The target is a CopC domain-containing protein from Kerstersia.

Target sequence: MSKSRSRLAAAMLATSLLAGVHGLAQAHSHAIEQTPAPGSTVSNTPAAVAIVFDGRVELPFSTITVTGPDGQSLETGKLSYASDDRKSLTLPLPTTLAPGRYQVEWNVTSADSHKVSGQYDFTLQP

Starting minibinder sequence: SVLSEAEKQEMTDFGTEYLTEKGNTQMLPLFIEFVQNPQKQENAKAFYEDMRERHAAELAAAQQ

Co-folded model of the target and the binder:
């Protein structure tokens, strides 16, 4: 019953995705993993924020910023590649953070020169 | 400063040719600004080395 409508919707989405994948040969990198995970609650201070993309990103034209529960940006370590395929960025965090909600904002330039951005949060509750 | 005038010229020439060939018009003026700014020249050098490595890999792939 619902499977035939799901197959039609999936086929139309897959057709759009195949057309989008054809266009994605000309388009942006997408974030496929964020650590800490979006919307998560962690009990220990994470050592870093890390983001994995599905394509190469240009570190010199990329930023990750973290805003703490007090509305101030954190003093972080240096943004760097986390892997030698240039698809992952890592941002070291201070070793002691106050409990509360943290907002991560990221802006990257993909290898095909498109700017991609996103935001998410996590909560530290020791 | 961490870059000599010869290094800045080499980086600018290569970066201009490579980024133009790739149609990467948004990064070209930013890269040139980084080359000219003493506070950003380490990032410019890192990006230059990245472009050189990519160019070499692209040439190797084209020969298979």
């Amino acid at each position: 019953m619902s499977k035939s409508r799901s197959r039609l919707a999936a086929a139309m989405l897959a057709t759009s995705l195949l057309a989008g994948v054809h266009g994605l040969a000309q388009a942006h990198s997408h974030a496929i993993e964020q650590t800490p995970a979006p919307g998560s609650t962690v009990s220990n201070t994470p050592a870093a924020v890390a983001i994995v993309f599905d394509g190469r990103v240009e570190l010199p034209f990329s930023t990750i910023t973290v805003t703490g529960p007090d509305g101030q940006s954190l003093e972080t370590g240096k943004l760097s590649y986390a892997s030698d395929d240039r698809k992952s960025l890592t941002l070291p965090l201070p070793t002691t953070l106050a409990p509360g909600r943290y907002q991560v904002e990221w802006n990257v330039t993909s290898a095909d020169s498109h700017k991609v951005s996103g935001q998410y949060d996590f909560t530290l509750q020791p | 400063s961490v870059l000599s005038e010869a290094e800045k010229q080499e980086m600018t020439d290569f970066g201009t040719e490579y980024l133009t060939e790739k149609g990467n018009t948004q990064m070209l003026p930013l890269f040139i600004e980084f080359v000219q700014n003493p506070q950003k020249q380490e990032n410019a050098k890192a990006f230059y080395e990245d472009m050189r490595e990519r160019h070499a890999a692209e040439l190797a792939a084209a020969q298979q």

All structures and binding effects described here are computer predictions, not measurements.

## Trial 1

Q: Binder F34, in helix 2, only grazes target P60. What does F34->M do to the starting design, our first baseline?

A: It is predicted to impair binding. The variant cannot be placed on the target with confidence, so the contacts of M34 are unknown. The ring may matter more than its faint contact suggests.

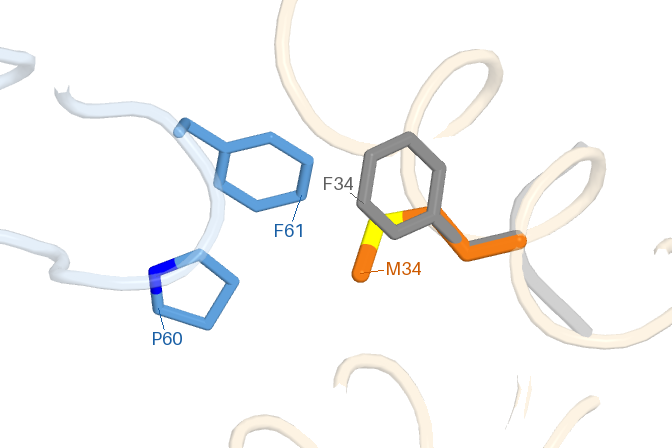
F34->M laid onto the baseline pose near target P60 and F61, with the old side chain gray, the new one orange and target residues blue. Only one of the repeated predictions is pictured each time, with dashes for its possible hydrogen bonds; the description keeps to bonds found in a majority of the models.

## Trial 2

Q: F34->A cuts the same binder ring, at the edge of target P60, back to a methyl group. How does it compare with the baseline?

A: It comes out behind in the prediction, again without a reliable bound structure. Since neither a flexible nor a small nonpolar side chain replaces phenylalanine, its bulk and shape probably support the interface or the binder's own fold.

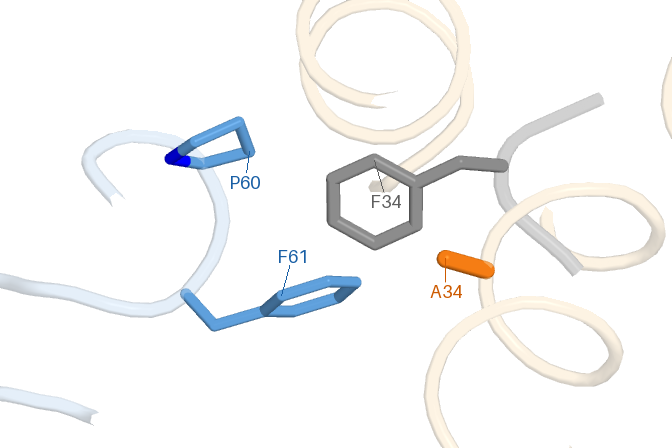
F34->A beside target P60 and F61.

## Trial 3

Q: In helix 3, binder F47 rests against target E58, P60 and F61. What follows from F47->R?

A: The substitution is predicted to be deleterious, and no dependable binding mode emerges. Arginine could in principle pair with target E58, but it is probably a poor substitute for a nonpolar ring against proline and phenylalanine.

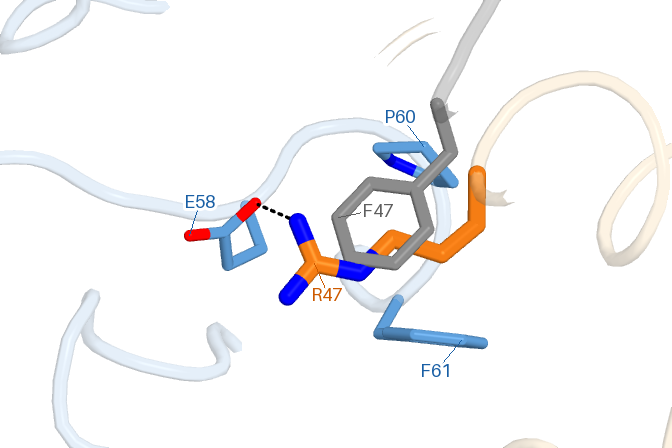
F47->R with target E58, P60 and F61.

## Trial 4

Q: Binder T12, in helix 1, has no lasting contact with the target, while binder E53, in helix 3, forms a salt bridge with target R86. What is the effect of T12->I + E53->A?

A: The pair is predicted to improve binding and becomes the baseline. Neither new residue keeps hold of the target, so the salt bridge is gone, but binder A46 now meets target P60. Alanine favors helices and may help helix 3 settle, although neither substitution can be credited alone.

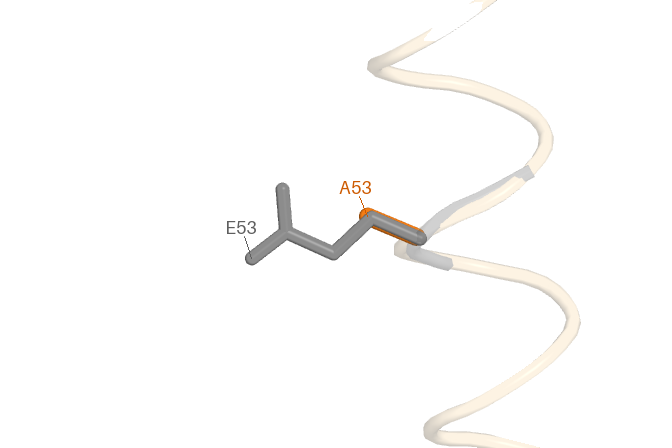
E53->A, with the old binder laid onto the new pose and no target residue near enough to draw.

## Trial 5

Q: Binder L30, in helix 2, lies against target F61, and binder F47 covers target E58, P60 and F61. How does L30->W + F47->K fare?

A: It is far inferior by the score, and its placement on the target is uncertain. Tryptophan may crowd target F61, while lysine puts a charge where a ring sat, as arginine did in trial 3. Their shares of the loss cannot be separated.

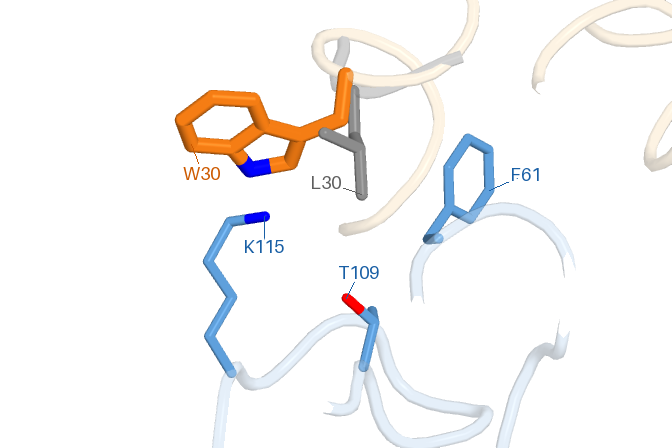
L30->W laid onto the baseline pose, with target F61, T109 and K115.

## Trial 6

Q: In the current baseline, binder F34 sits against target F61. What does F34->M do in this setting?

A: It is predicted to impair binding severely, leaving no trustworthy model of the complex. The loss is larger than in trial 1, plausibly because the substitution now removes an established contact between aromatic rings.

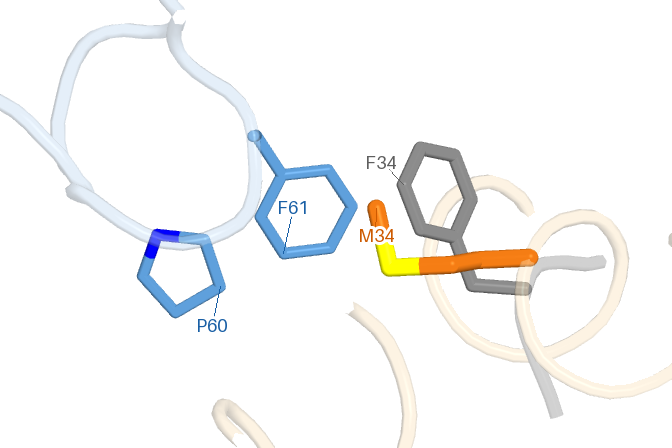
F34->M next to target P60 and F61.

## Trial 7

Q: F34->H + F47->Y makes two binder rings more polar, the first touching target F61 and the second target E58, P60 and F61. What is the result?

A: The variant comes out behind in the prediction. Both new rings keep the same partners, so the contacts alone do not explain it. Burying a ring nitrogen or a hydroxyl may carry a cost, but either substitution could be responsible.

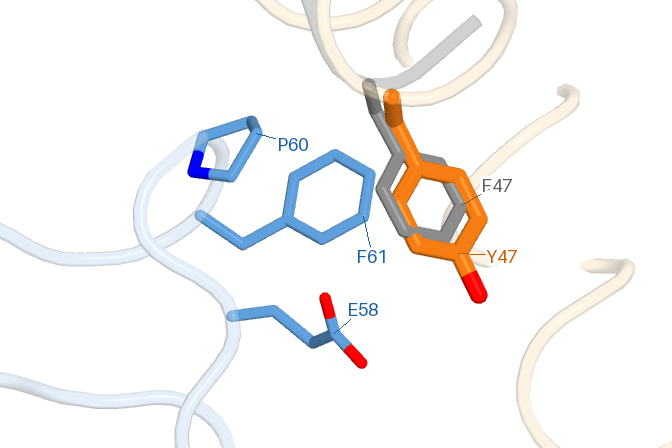
F47->Y among target E58, P60 and F61.

## Trial 8

Q: Binder N24, in a loop, makes a hydrogen bond to the backbone of target A111. What happens when N24->Q lengthens it by one carbon?

A: The design is inferior by the score. Q24 keeps the backbone bond and adds a hydrogen bond to target E58, so no missing partner accounts for the loss. Perhaps the longer, more flexible side chain costs more to hold in place.

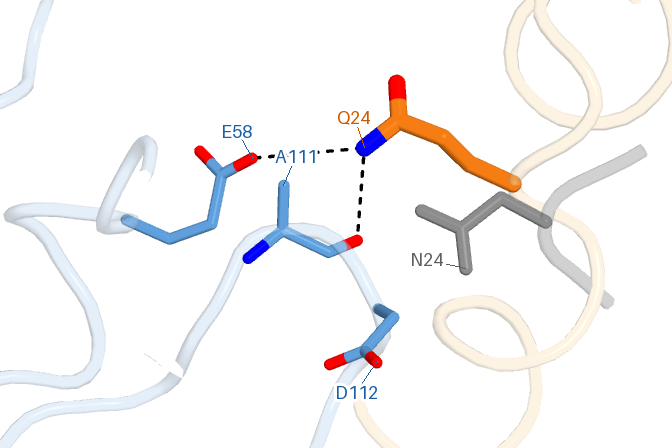
N24->Q with target E58, A111 and D112.

## Trial 9

Q: Binder M27, in helix 2, nestles among target F61, T109 and S113. How does M27->Y change the prediction?

A: It is predicted to be strongly deleterious. No convincing bound arrangement is found. Methionine is slender and can bend to follow a surface, whereas a broad, rigid ring probably cannot fit the same space.

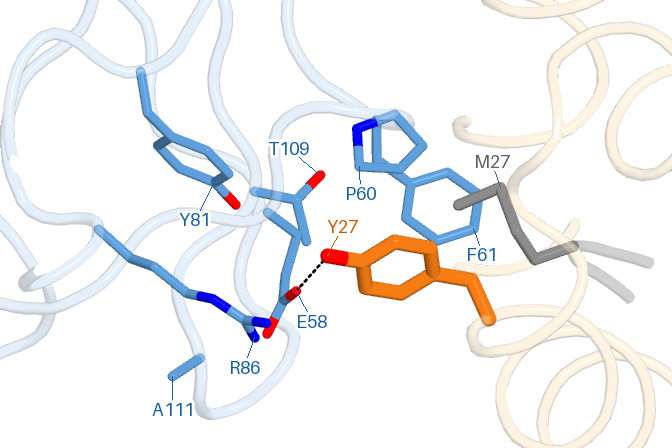
M27->Y with nearby target residues, including E58, F61, T109 and A111.

## Trial 10

Q: In helix 3, binder N43 forms a hydrogen bond with the backbone of target P60. What comes of N43->D?

A: The variant falls far behind in the prediction and has no reliable pose. Proline's backbone offers only a carbonyl oxygen, which needs a hydrogen bond donor. Aspartate has asparagine's shape but lacks its donor group and adds a charge, which likely explains the loss.

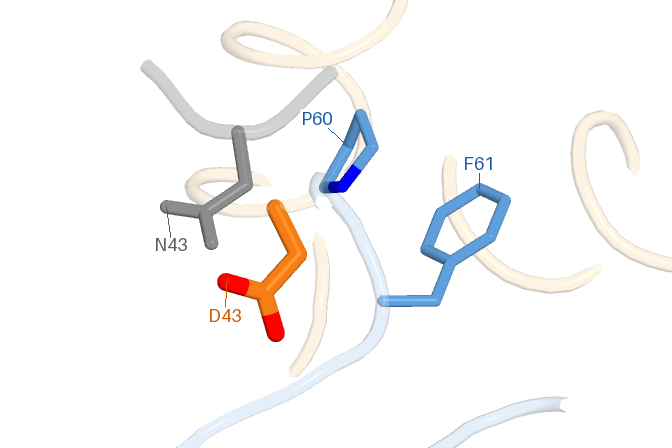
N43->D near target P60 and F61.

## Trial 11

Q: Binder Q26, early in helix 2, brushes target D112, S113 and H114. What does removing its side chain with Q26->G do?

A: This is predicted to be beneficial, and the substitution joins the baseline. G26 makes only light contact with target S113, and the binder shifts on the target. Losing a marginal side chain may make room for a better fit, or glycine may ease the turn out of the preceding loop.

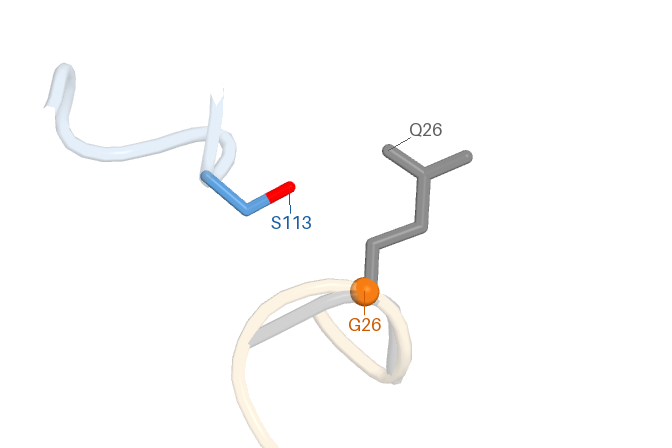
Q26->G beside target S113, with the old binder laid onto the new pose.

## Trial 12

Q: Binder Y18, in helix 1, leans on target M12, and binder L30 on target F61. How does Y18->M + L30->W compare with the baseline?

A: It is far inferior by the score, with a complex too uncertain to read contacts from. Both variants carrying L30->W lose heavily, which hints at crowding near target F61, but neither tests that substitution alone.

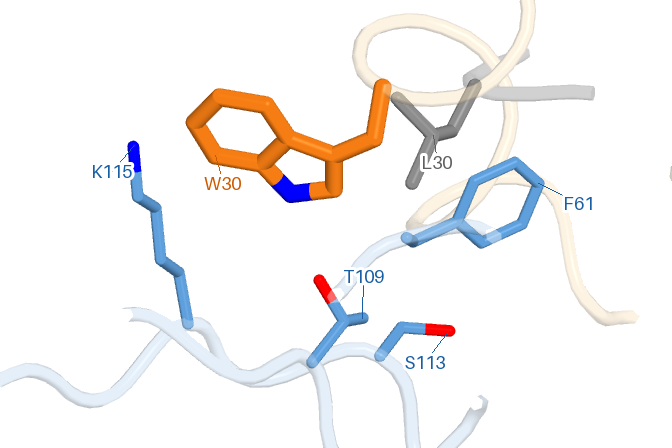
L30->W with target F61, T109, S113 and K115.

## Trial 13

Q: Binder M27 now contacts target F61, T109, A111 and S113, while binder H55, in helix 3, touches target L8. What does M27->W + H55->M bring?

A: The pair is predicted to impair binding greatly, and the binder finds no well-defined position. This agrees with trial 9 in suggesting that large rings do not fit at binder position 27, though H55->M may contribute.

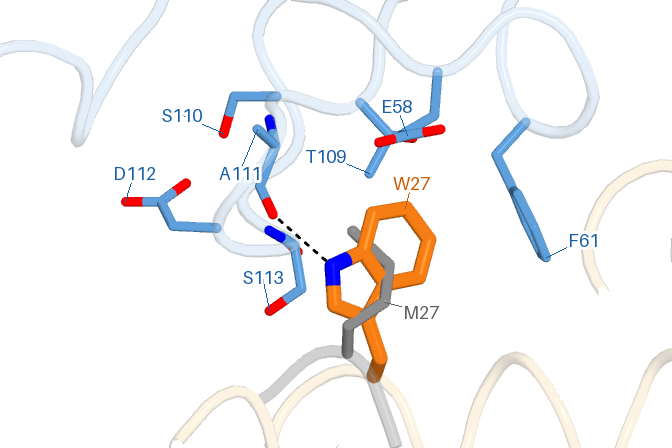
M27->W with target E58, F61 and the stretch from T109 to S113.

## Trial 14

Q: Binder E21, in helix 1, lies against target M12. Binder N43 rests on target P60 and bonds to its backbone. What is the outcome of E21->Y + N43->F?

A: The design comes out far behind in the prediction, without a credible bound structure. Phenylalanine cannot supply asparagine's hydrogen bond, which is one plausible cause, but the effect of the new tyrosine is unresolved.

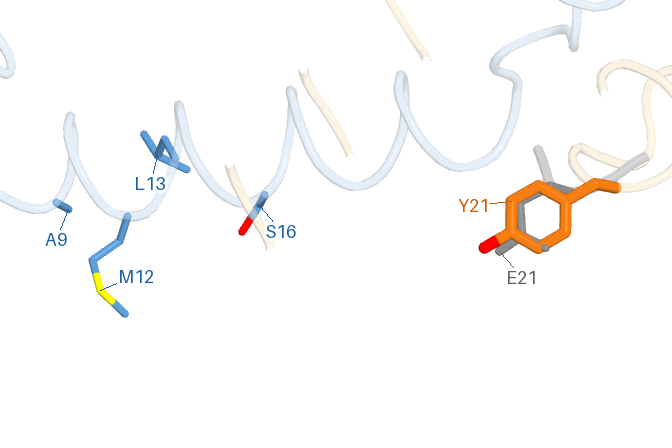
E21->Y with target A9, M12, L13 and S16.

## Trial 15

Q: Binder K22, in helix 1, has no persistent partner on the target. What does K22->R do?

A: It is predicted to be neutral, and the baseline keeps lysine. The pose shifts, but R22 finds no steady partner either. Exchanging one positive side chain for another outside the main contact area probably changes little.

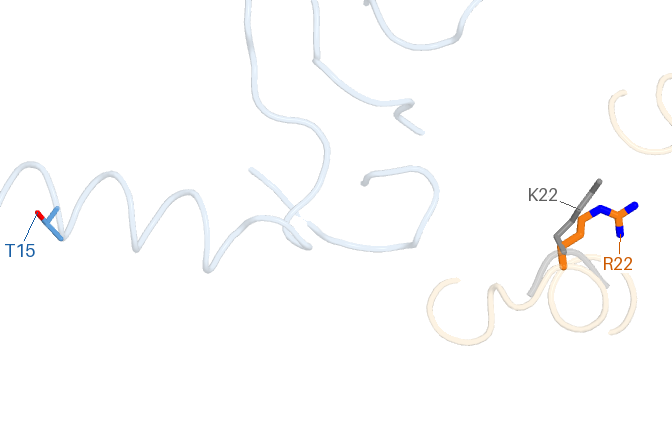
K22->R near target T15.

## Trial 16

Q: Binder Q41, in helix 3, also makes no sustained contact with the target. How does Q41->D fare?

A: It is superior by the score and is carried into the baseline. D41 does not engage the target, so contacts offer no explanation. Aspartate is often favorable near the start of a helix, and it might steady the one bearing binder N43 and F47.

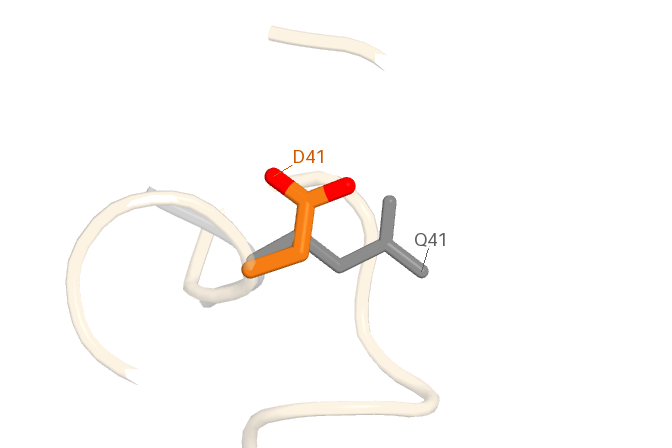
Q41->D, with no target residue close enough to be shown.

## Trial 17

Q: N24->E puts a longer, charged side chain where the binder's loop forms its hydrogen bond to the backbone of target A111. What follows?

A: The substitution is predicted to be strongly deleterious. E24 trades the backbone bond for salt bridges with target R56 and R86, and the binder moves. The backbone of binder G26 gains a hydrogen bond to target S113, while binder M27 gains target E58 and A111 but loses T109. Binder N43 no longer packs against target P60, and binder D50 leaves the like-charged target E58. The gains apparently fail to repay the disturbed fit. Together with N24->Q, this suggests that the loop needs a short, neutral amide.

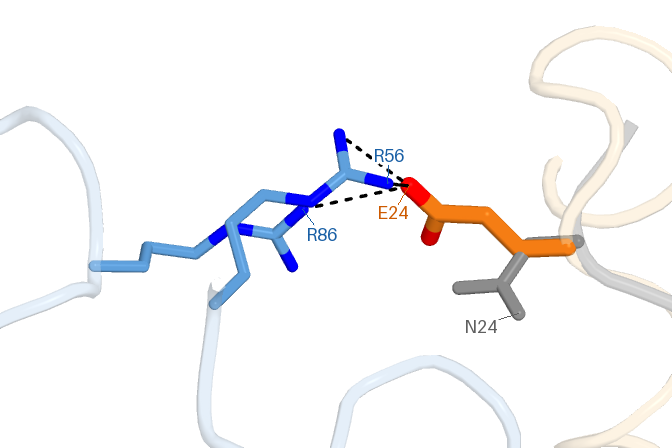
N24->E with target R56 and R86, the old binder laid onto the new pose.

## Trial 18

Q: Binder L30 still sits against target F61. What is the effect of L30->Y on its own?

A: It is predicted to impair binding. Y30 keeps contact with target F61 and reaches target K115, while the pose shifts. The larger ring may push the binder out of its preferred position, a reading that also fits both variants with tryptophan here.

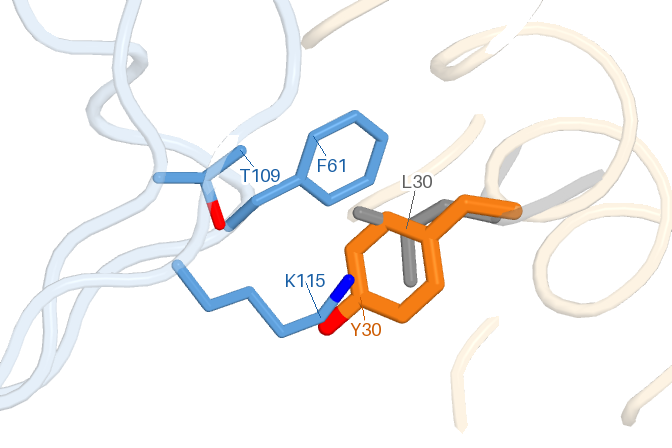
L30->Y with target F61, T109 and K115.

## Trial 19

Q: Binder N43 both touches target P60 and donates a hydrogen bond to its backbone. How does N43->Y compare with the baseline?

A: It comes out behind in the prediction. Y43 loses the hydrogen bond and only skims target P60 and F61. The results with aspartate, phenylalanine and tyrosine are all consistent with a need for a compact donor here.

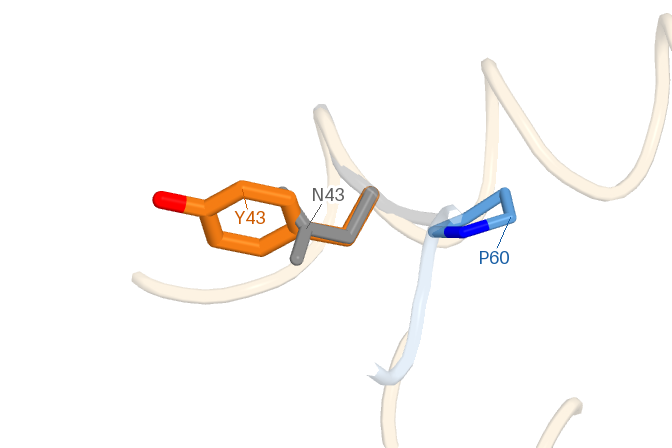
N43->Y beside target P60, with the old binder laid onto the new pose.

## The best design

The best design carries T12->I + Q26->G + Q41->D + E53->A, from trials 4, 11 and 16. It comes out far ahead of the start in the prediction, and its interface is modelled with confidence.

Final sequence: SVLSEAEKQEMIDFGTEYLTEKGNTGMLPLFIEFVQNPQKDENAKAFYEDMRARHAAELAAAQQ

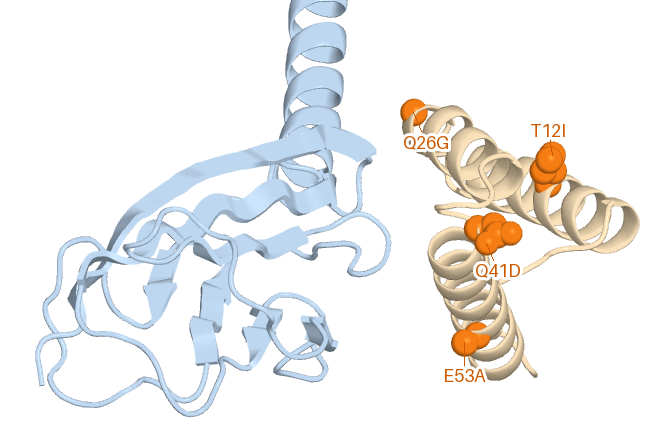
The whole final complex, with the target pale blue, the binder pale orange and the side chains that differ from the start as orange spheres.

## What this target wants

The predictions favor a close-fitting nonpolar surface around the target loop that holds P60 and F61. Binder M27, L30, F31, F34 and F47 gather around target F61, with M27 also reaching target T109 and S113. Binder N43, A46 and F47 cover target P60. The preferred binder side chains are a flexible methionine at 27, leucine at 30 and phenylalanine at 34 and 47, while F31 and A46 are untested.

Beside this patch, the predictions favor short, neutral amides: binder N24 and N43 bond to the backbone of target A111 and P60, respectively. Binder R54 adds a salt bridge to target E58. Like charges remain close, with binder D50 near target E58 and binder R54 against target R86, but no trial substitutes either binder residue.

The predictions argue against large rings at binder positions 27, 30 and 43, smaller side chains at 34, positive charge at 47, a longer side chain at 24, and an acid in place of either asparagine. Extra hydrogen bonds or salt bridges do not by themselves improve predicted binding. The favored substitutions all lie at the margin of the interface or outside it, and they leave its central side chains intact.